The target is Matrilin-4, with the sequence: MAIPIASVGANRDVAEAIRNLLLPEYDVTHTCLDIGTALSELPAICSGQLETEISSGLGTNVERPISERLPPRAIVFGGGVPDDQVVAVTGVVHATAPNVKTVRVTREDIASAGADGPNPEVITEVLRKKLSEISL

The starting minibinder has the sequence: SIERLIERLKRVYDEAKNNDGSDEELVEELVKMFREIREIMQEAKKEEEDEDEEAEEERNTIAHLKFMIVLLLKSILERNREEQEEDDEDDF

All structures and binding outcomes here are inferred by computation rather than measured.

If the binder takes F34W and F92H in round 1, it is predicted to bind less strongly, so the starting design remains the parent sequence. Its F34, on helix 2, rests against target V92, while the C-terminal F92 sits among target V14, A15, I18, V76 and I123. The variant cannot be placed reliably. Histidine may be too polar for that hydrophobic pocket, or tryptophan too large at 34.

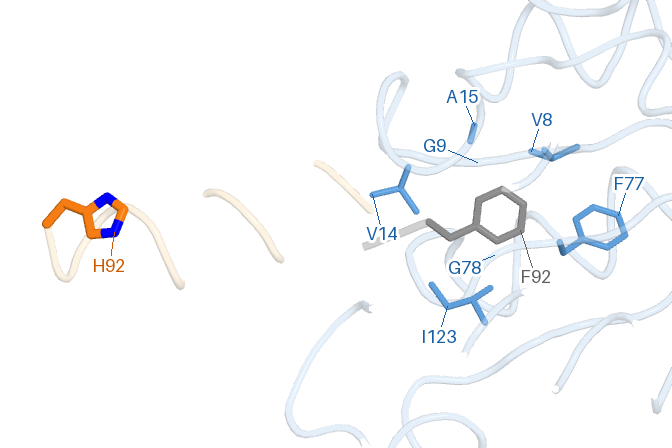
F92H is overlaid on the earlier pose near target V14, A15 and I123, with the old side chain gray, the new one orange and target residues blue. In every panel, a dashed line is a polar contact in that particular model; the text counts only contacts that most of the models share.

With F34L alone in round 2, the predicted association improves, and this becomes the parent sequence. Leucine keeps the contact with target V92, while binder L73 loses its packing against target L39. A smaller side chain may fit more easily here, though the contacts do not explain the gain.

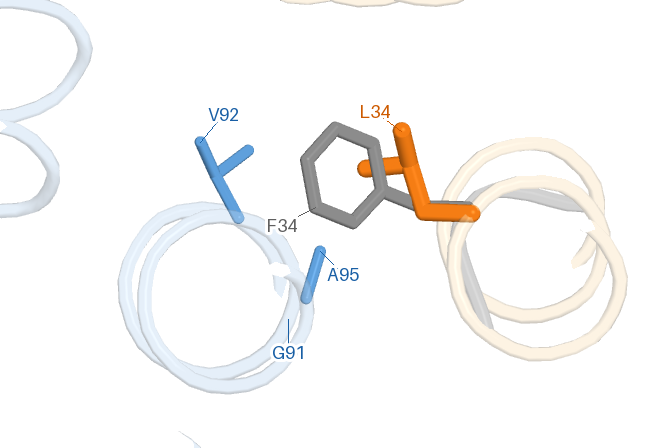
F34L is shown in the new pose beside target G91, V92 and A95.

In the D88N and D91W variant of round 3, modelled recognition is better, and both substitutions carry forward. Both lie in the binder's acidic tail. Position 88 has no lasting contact either way, but where D91 grazes target N11, V14 and P118, W91 lies against target R107. An indole suits an arginine neighbor, although shedding two negative charges could also matter.

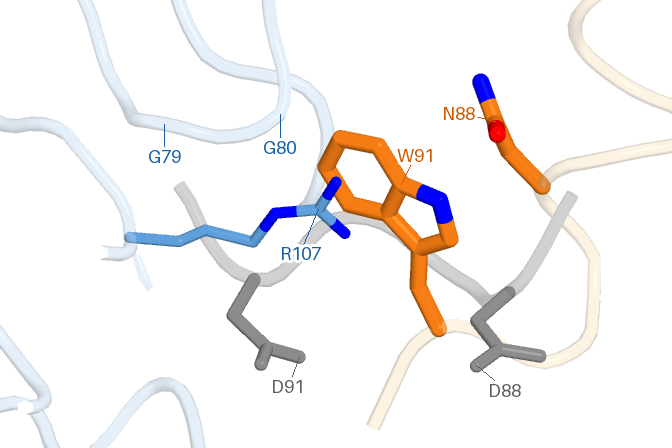
D91W and D88N are shown in the new pose with target G79, G80 and R107.

For L73F, R81F and Q84L in round 4, the prediction is much weaker binding than the parent sequence, which stays. On binder helix 3, L73 skims target L39, A88 and V92, R81 skims target D34 and I35, and Q84 meets target P82. No dependable complex emerges, so I cannot say which of these hydrophobic replacements is responsible.

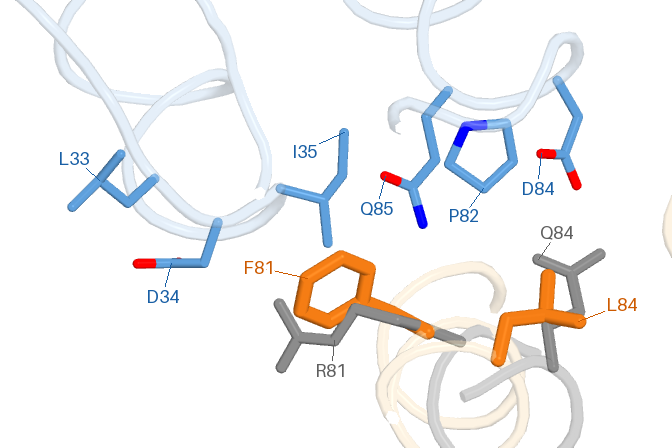
R81F and Q84L appear with target D34, I35, P82 and D84.

The computed effect of K66N, R81K and F92H in round 5 is strongly detrimental, and none is kept. In the parent sequence's current model, these residues only brush the target: K66 at target T96, R81 at target D34 and I35, and F92 at target P118. Such light contacts do not explain the loss, and the variant's placement is uncertain.

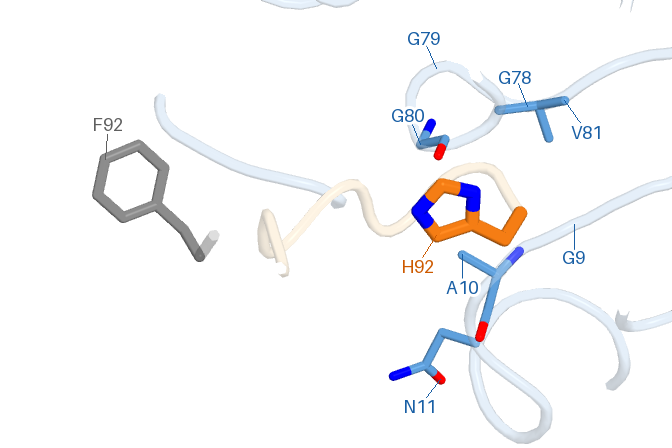
F92H is overlaid on the earlier pose near target A10, N11 and G80.

If the binder takes K74L and L77W in round 6, it is expected to bind far less strongly, so both are dropped. On helix 3, K74 lies over target G36 and L77 fits between target I35, D84 and Q85. Tryptophan may overfill that space, but there is no trustworthy pose to check, and losing the lysine may contribute.

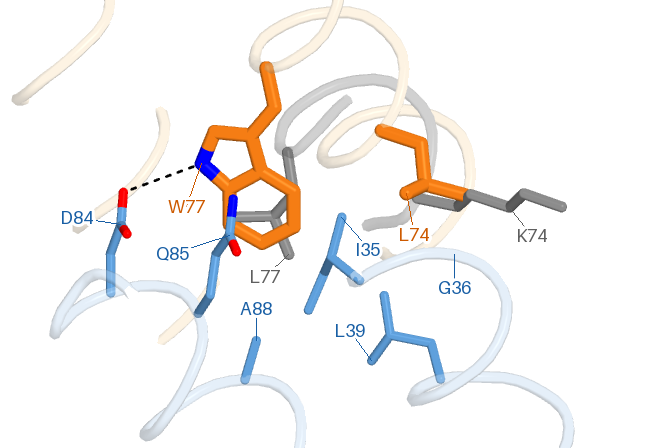
L77W and K74L appear with target I35, G36, D84 and Q85.

With E78L, W91D and F92H in round 7, the modelled association deteriorates sharply, and the parent sequence stands. On helix 3, L78 meets target I35 more fully than E78 does. However, the tail lets go of target R107 and P118, and binder Q84 leaves target P82. Trading two hydrophobic rings for polar side chains plausibly costs more than the leucine returns.

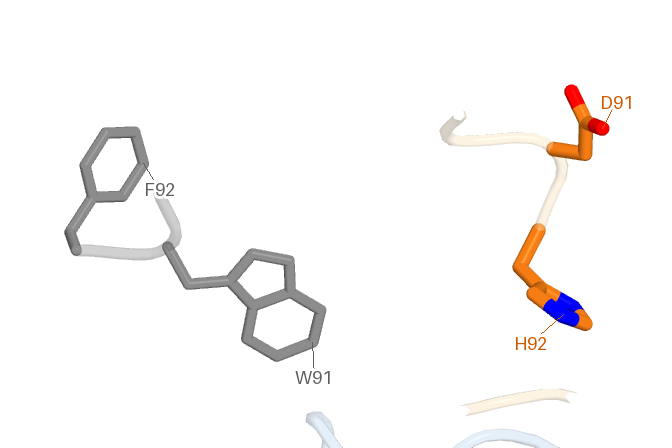
F92H and W91D are shown in the new pose, with no target residue close enough to draw.

In the R38W and R81Y variant of round 8, predicted recognition is much poorer, and neither is retained. Binder position 38, on helix 2, shifts from target A95 to T96, and position 81 moves from the edge of target D34 and I35 onto P82. Binder V27 loses target A88. Both rings find partners, so the contacts leave the size of the loss unexplained.

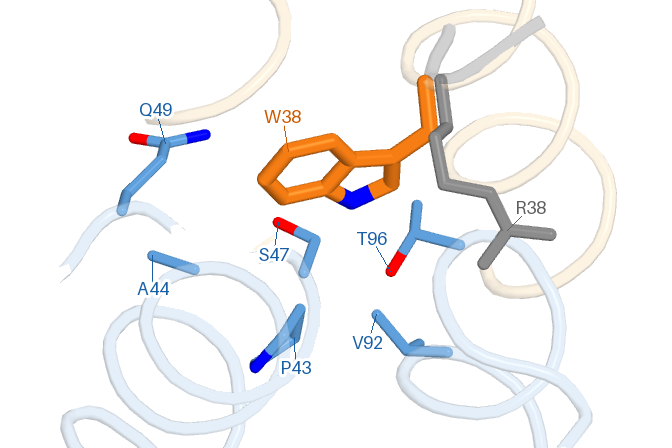
R38W is shown in the new pose with target P43, V92 and T96.

For V31I, L34H and R38M in round 9, the prediction is improved binding, and all three enter the parent sequence. Along helix 2, I31 adds target A88 to valine's contacts with V87 and G91, H34 keeps target V92, and M38 extends from target A95 to T96. Binder L73 gains target L39 and A88, and binder E78 gains target I35, while binder V27 and V70 lose their contacts. These medium-sized side chains seem to suit a target helix lined with small residues, though none can be credited alone.

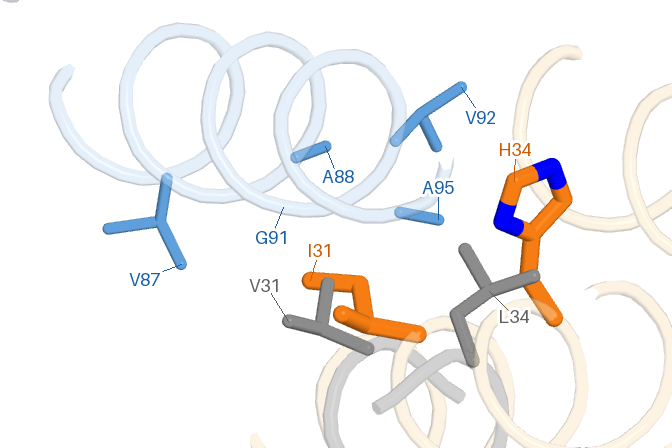
V31I and L34H appear with target V87, A88, G91 and V92.

The computed effect of L77M in round 10 is detrimental, so leucine stays. Methionine retains target I35, D84 and Q85 and reaches A88, but binder L73 loses target L39 and A88. The longer side chain may gain its contact at its neighbor's expense.

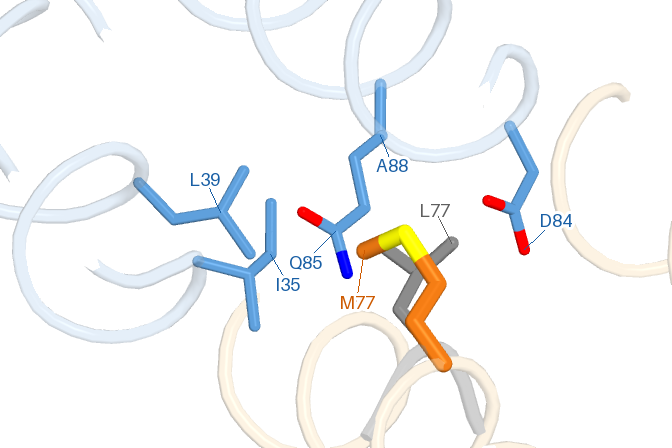
L77M appears with target I35, L39, D84, Q85 and A88.

If the binder takes I31T in round 11, it is predicted to bind far less strongly, and isoleucine is retained. Threonine keeps target G91 but gives up V87 and A88. Both side chains are beta-branched, so the loss probably reflects shorter reach and a hydroxyl facing a nonpolar surface.

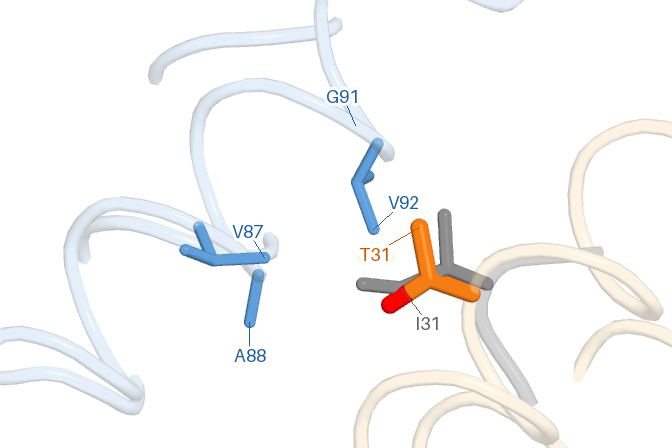
I31T appears with target V87, A88, G91 and V92.

With L77F in round 12, the modelled association deteriorates, and the substitution is set aside. The ring adds target L39 and A88 to leucine's contacts, and binder Q84 gains a hydrogen bond to target Q85. Yet binder L73 loses target A88, and binder E78 loses target I35. As with methionine, a bigger reach at 77 appears to disturb the surrounding packing.

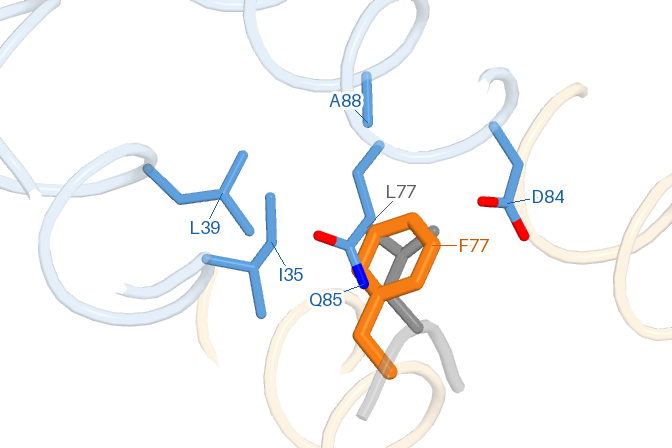
L77F appears with target I35, L39, Q85 and A88.

In the L77R and E89Y variant of round 13, predicted recognition is much poorer, and both are discarded. Beforehand, L77 nestles against target I35, D84 and Q85, and the tail's E89 has a backbone hydrogen bond with target N11. Afterward, the model settles on no reliable arrangement. A long, charged side chain in leucine's place is a plausible cause, but it is not isolated.

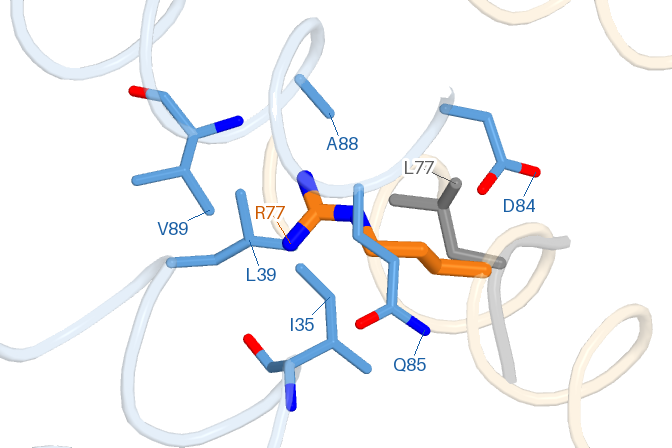
L77R is overlaid on the earlier pose near target I35, L39, D84 and Q85.

For R81S and Q84R in round 14, the prediction is stronger binding, and the pair joins the parent sequence. By now, binder R81 lies against target P82 and forms a salt bridge with target D84, while binder Q84 has no lasting contact. The new R84 takes over both interactions, S81 just grazes target Q85, and binder N80 gains a hydrogen bond to target D84. Moving the positive charge one helical turn may give better geometry around that carboxylate.

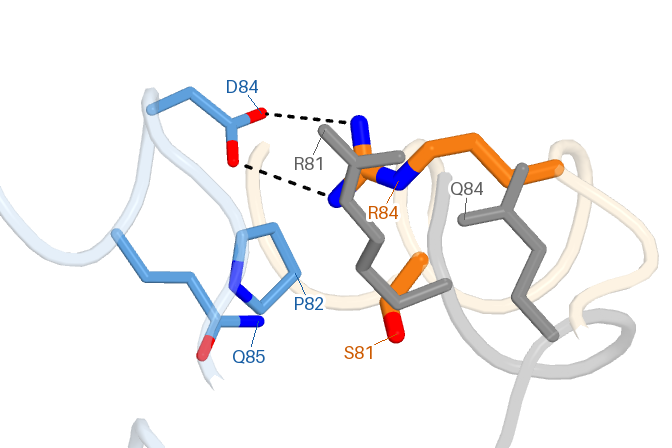
R81S and Q84R appear with target P82, D84 and Q85.

The computed effect of I31Y in round 15 is strongly detrimental, so isoleucine stays. Its contacts with target V87, A88 and G91 give way to a complex that cannot be modelled with confidence. Together with threonine, this suggests a site that tolerates neither much extra bulk nor a short polar group.

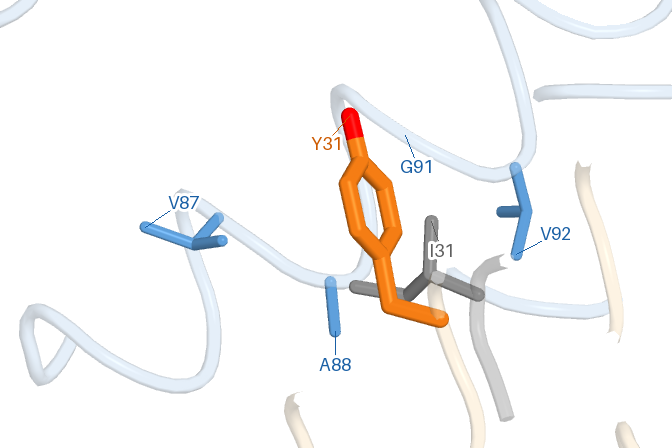
I31Y appears with target V87, A88, G91 and V92.

If the binder takes R35A, R79D and D87N in round 16, it is expected to bind far less strongly, and none carries forward. Position 35 on helix 2 still skims target A95, position 79 on helix 3 stays unengaged, and N87 in the tail gains a backbone hydrogen bond with target R107. Meanwhile, binder I31 trades target V87 for V92, binder H34 and M38 reach target P43, and M38 loses target A95. Helix 2 may have slipped into a less favorable seat.

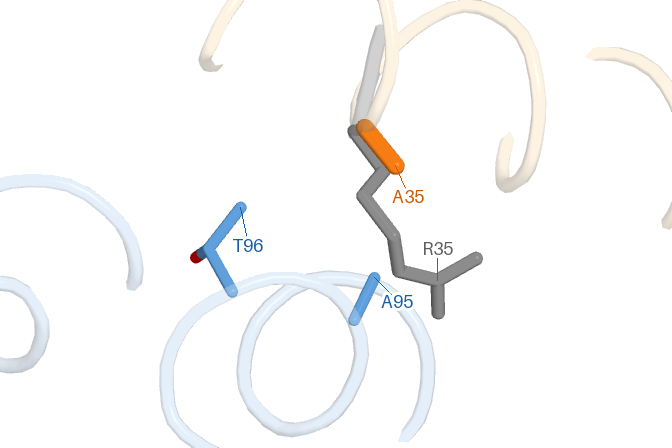
R35A is shown in the new pose with target A95 and T96.

With N60R in round 17, the predicted association seems to hold, and the parent sequence is unchanged. Neither side chain at this helix 3 position keeps any contact with the target, which fits a neutral result.

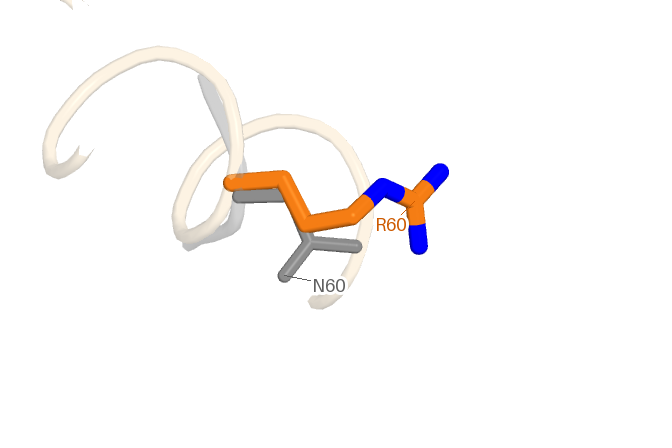
N60R is shown with no target residue near enough to draw.

In the R84H variant of round 18, modelled recognition is essentially intact, though the parent sequence keeps arginine. Histidine gives up target P82 and the salt bridge to target D84, while binder N88 settles against target G80 and hydrogen-bonds to its backbone. Either that compensates, or the salt bridge matters less than it appears to.

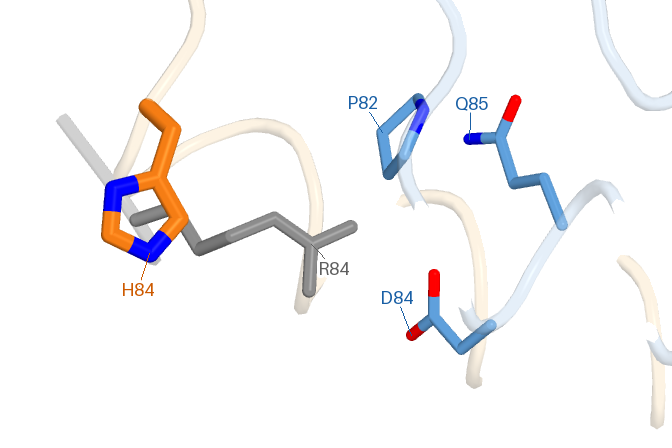
R84H appears with target P82, D84 and Q85.

For F92Y in round 19, the prediction is roughly unchanged binding, and phenylalanine stays. In this parent sequence, F92 again occupies its hydrophobic pocket. Tyrosine keeps target G9, V14, A15, G78 and I123, loses target S7, I18 and V76, and moves the backbone hydrogen bond from target G80 to A10. The pocket seems to accept either ring, perhaps seating tyrosine less deeply.

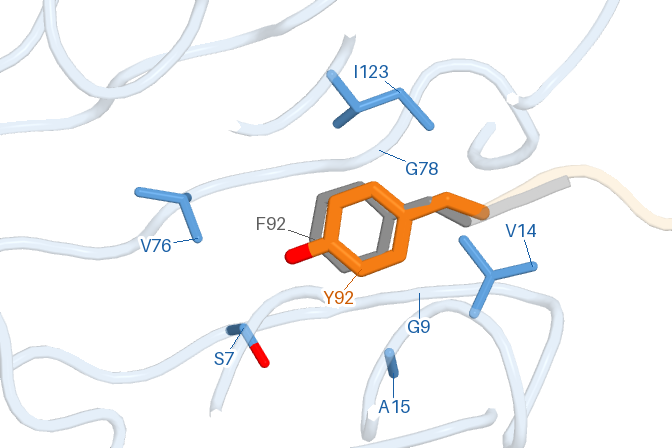
F92Y appears with target G9, V14, A15, G78 and I123.

The best design overall comes from round 14 and carries V31I, F34H, R38M, R81S, Q84R, D88N and D91W. It is predicted to bind far better than the start, with a confidently modelled interface.

Its sequence is: SIERLIERLKRVYDEAKNNDGSDEELVEELIKMHREIMEIMQEAKKEEEDEDEEAEEERNTIAHLKFMIVLLLKSILERNSEEREEDNEDWF

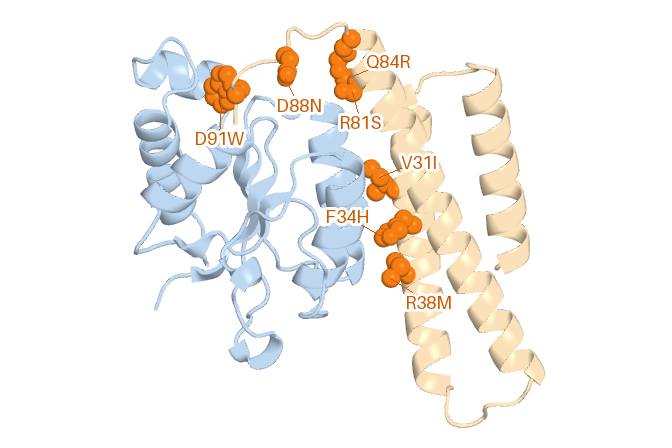
The final complex has the target in pale blue and the binder in pale orange, with side chains that differ from the start as orange spheres.

The predictions favor a binder that lays medium-sized side chains along the target helix from V87 to T96. Isoleucine at binder position 31 is the best supported, accompanied by H34 and M38. On helix 3, they favor leucine at 77 against target I35, D84, Q85 and A88, leaving room for binder L73 to reach target L39. Binder N80 and R84, alongside a small S81, address target D84, though histidine at 84 does about as well. In the tail, they favor aromatics: tryptophan at 91 against target R107, I110 and P118, and phenylalanine or tyrosine at 92 in the pocket around target V14 and I123.

The predictions argue against threonine or tyrosine at binder position 31, and against methionine or phenylalanine at 77, even though those two touch more of the target. Tryptophan or arginine at 77, aromatics at 81 and histidine at 92 are also suspect, but each appears only alongside other substitutions.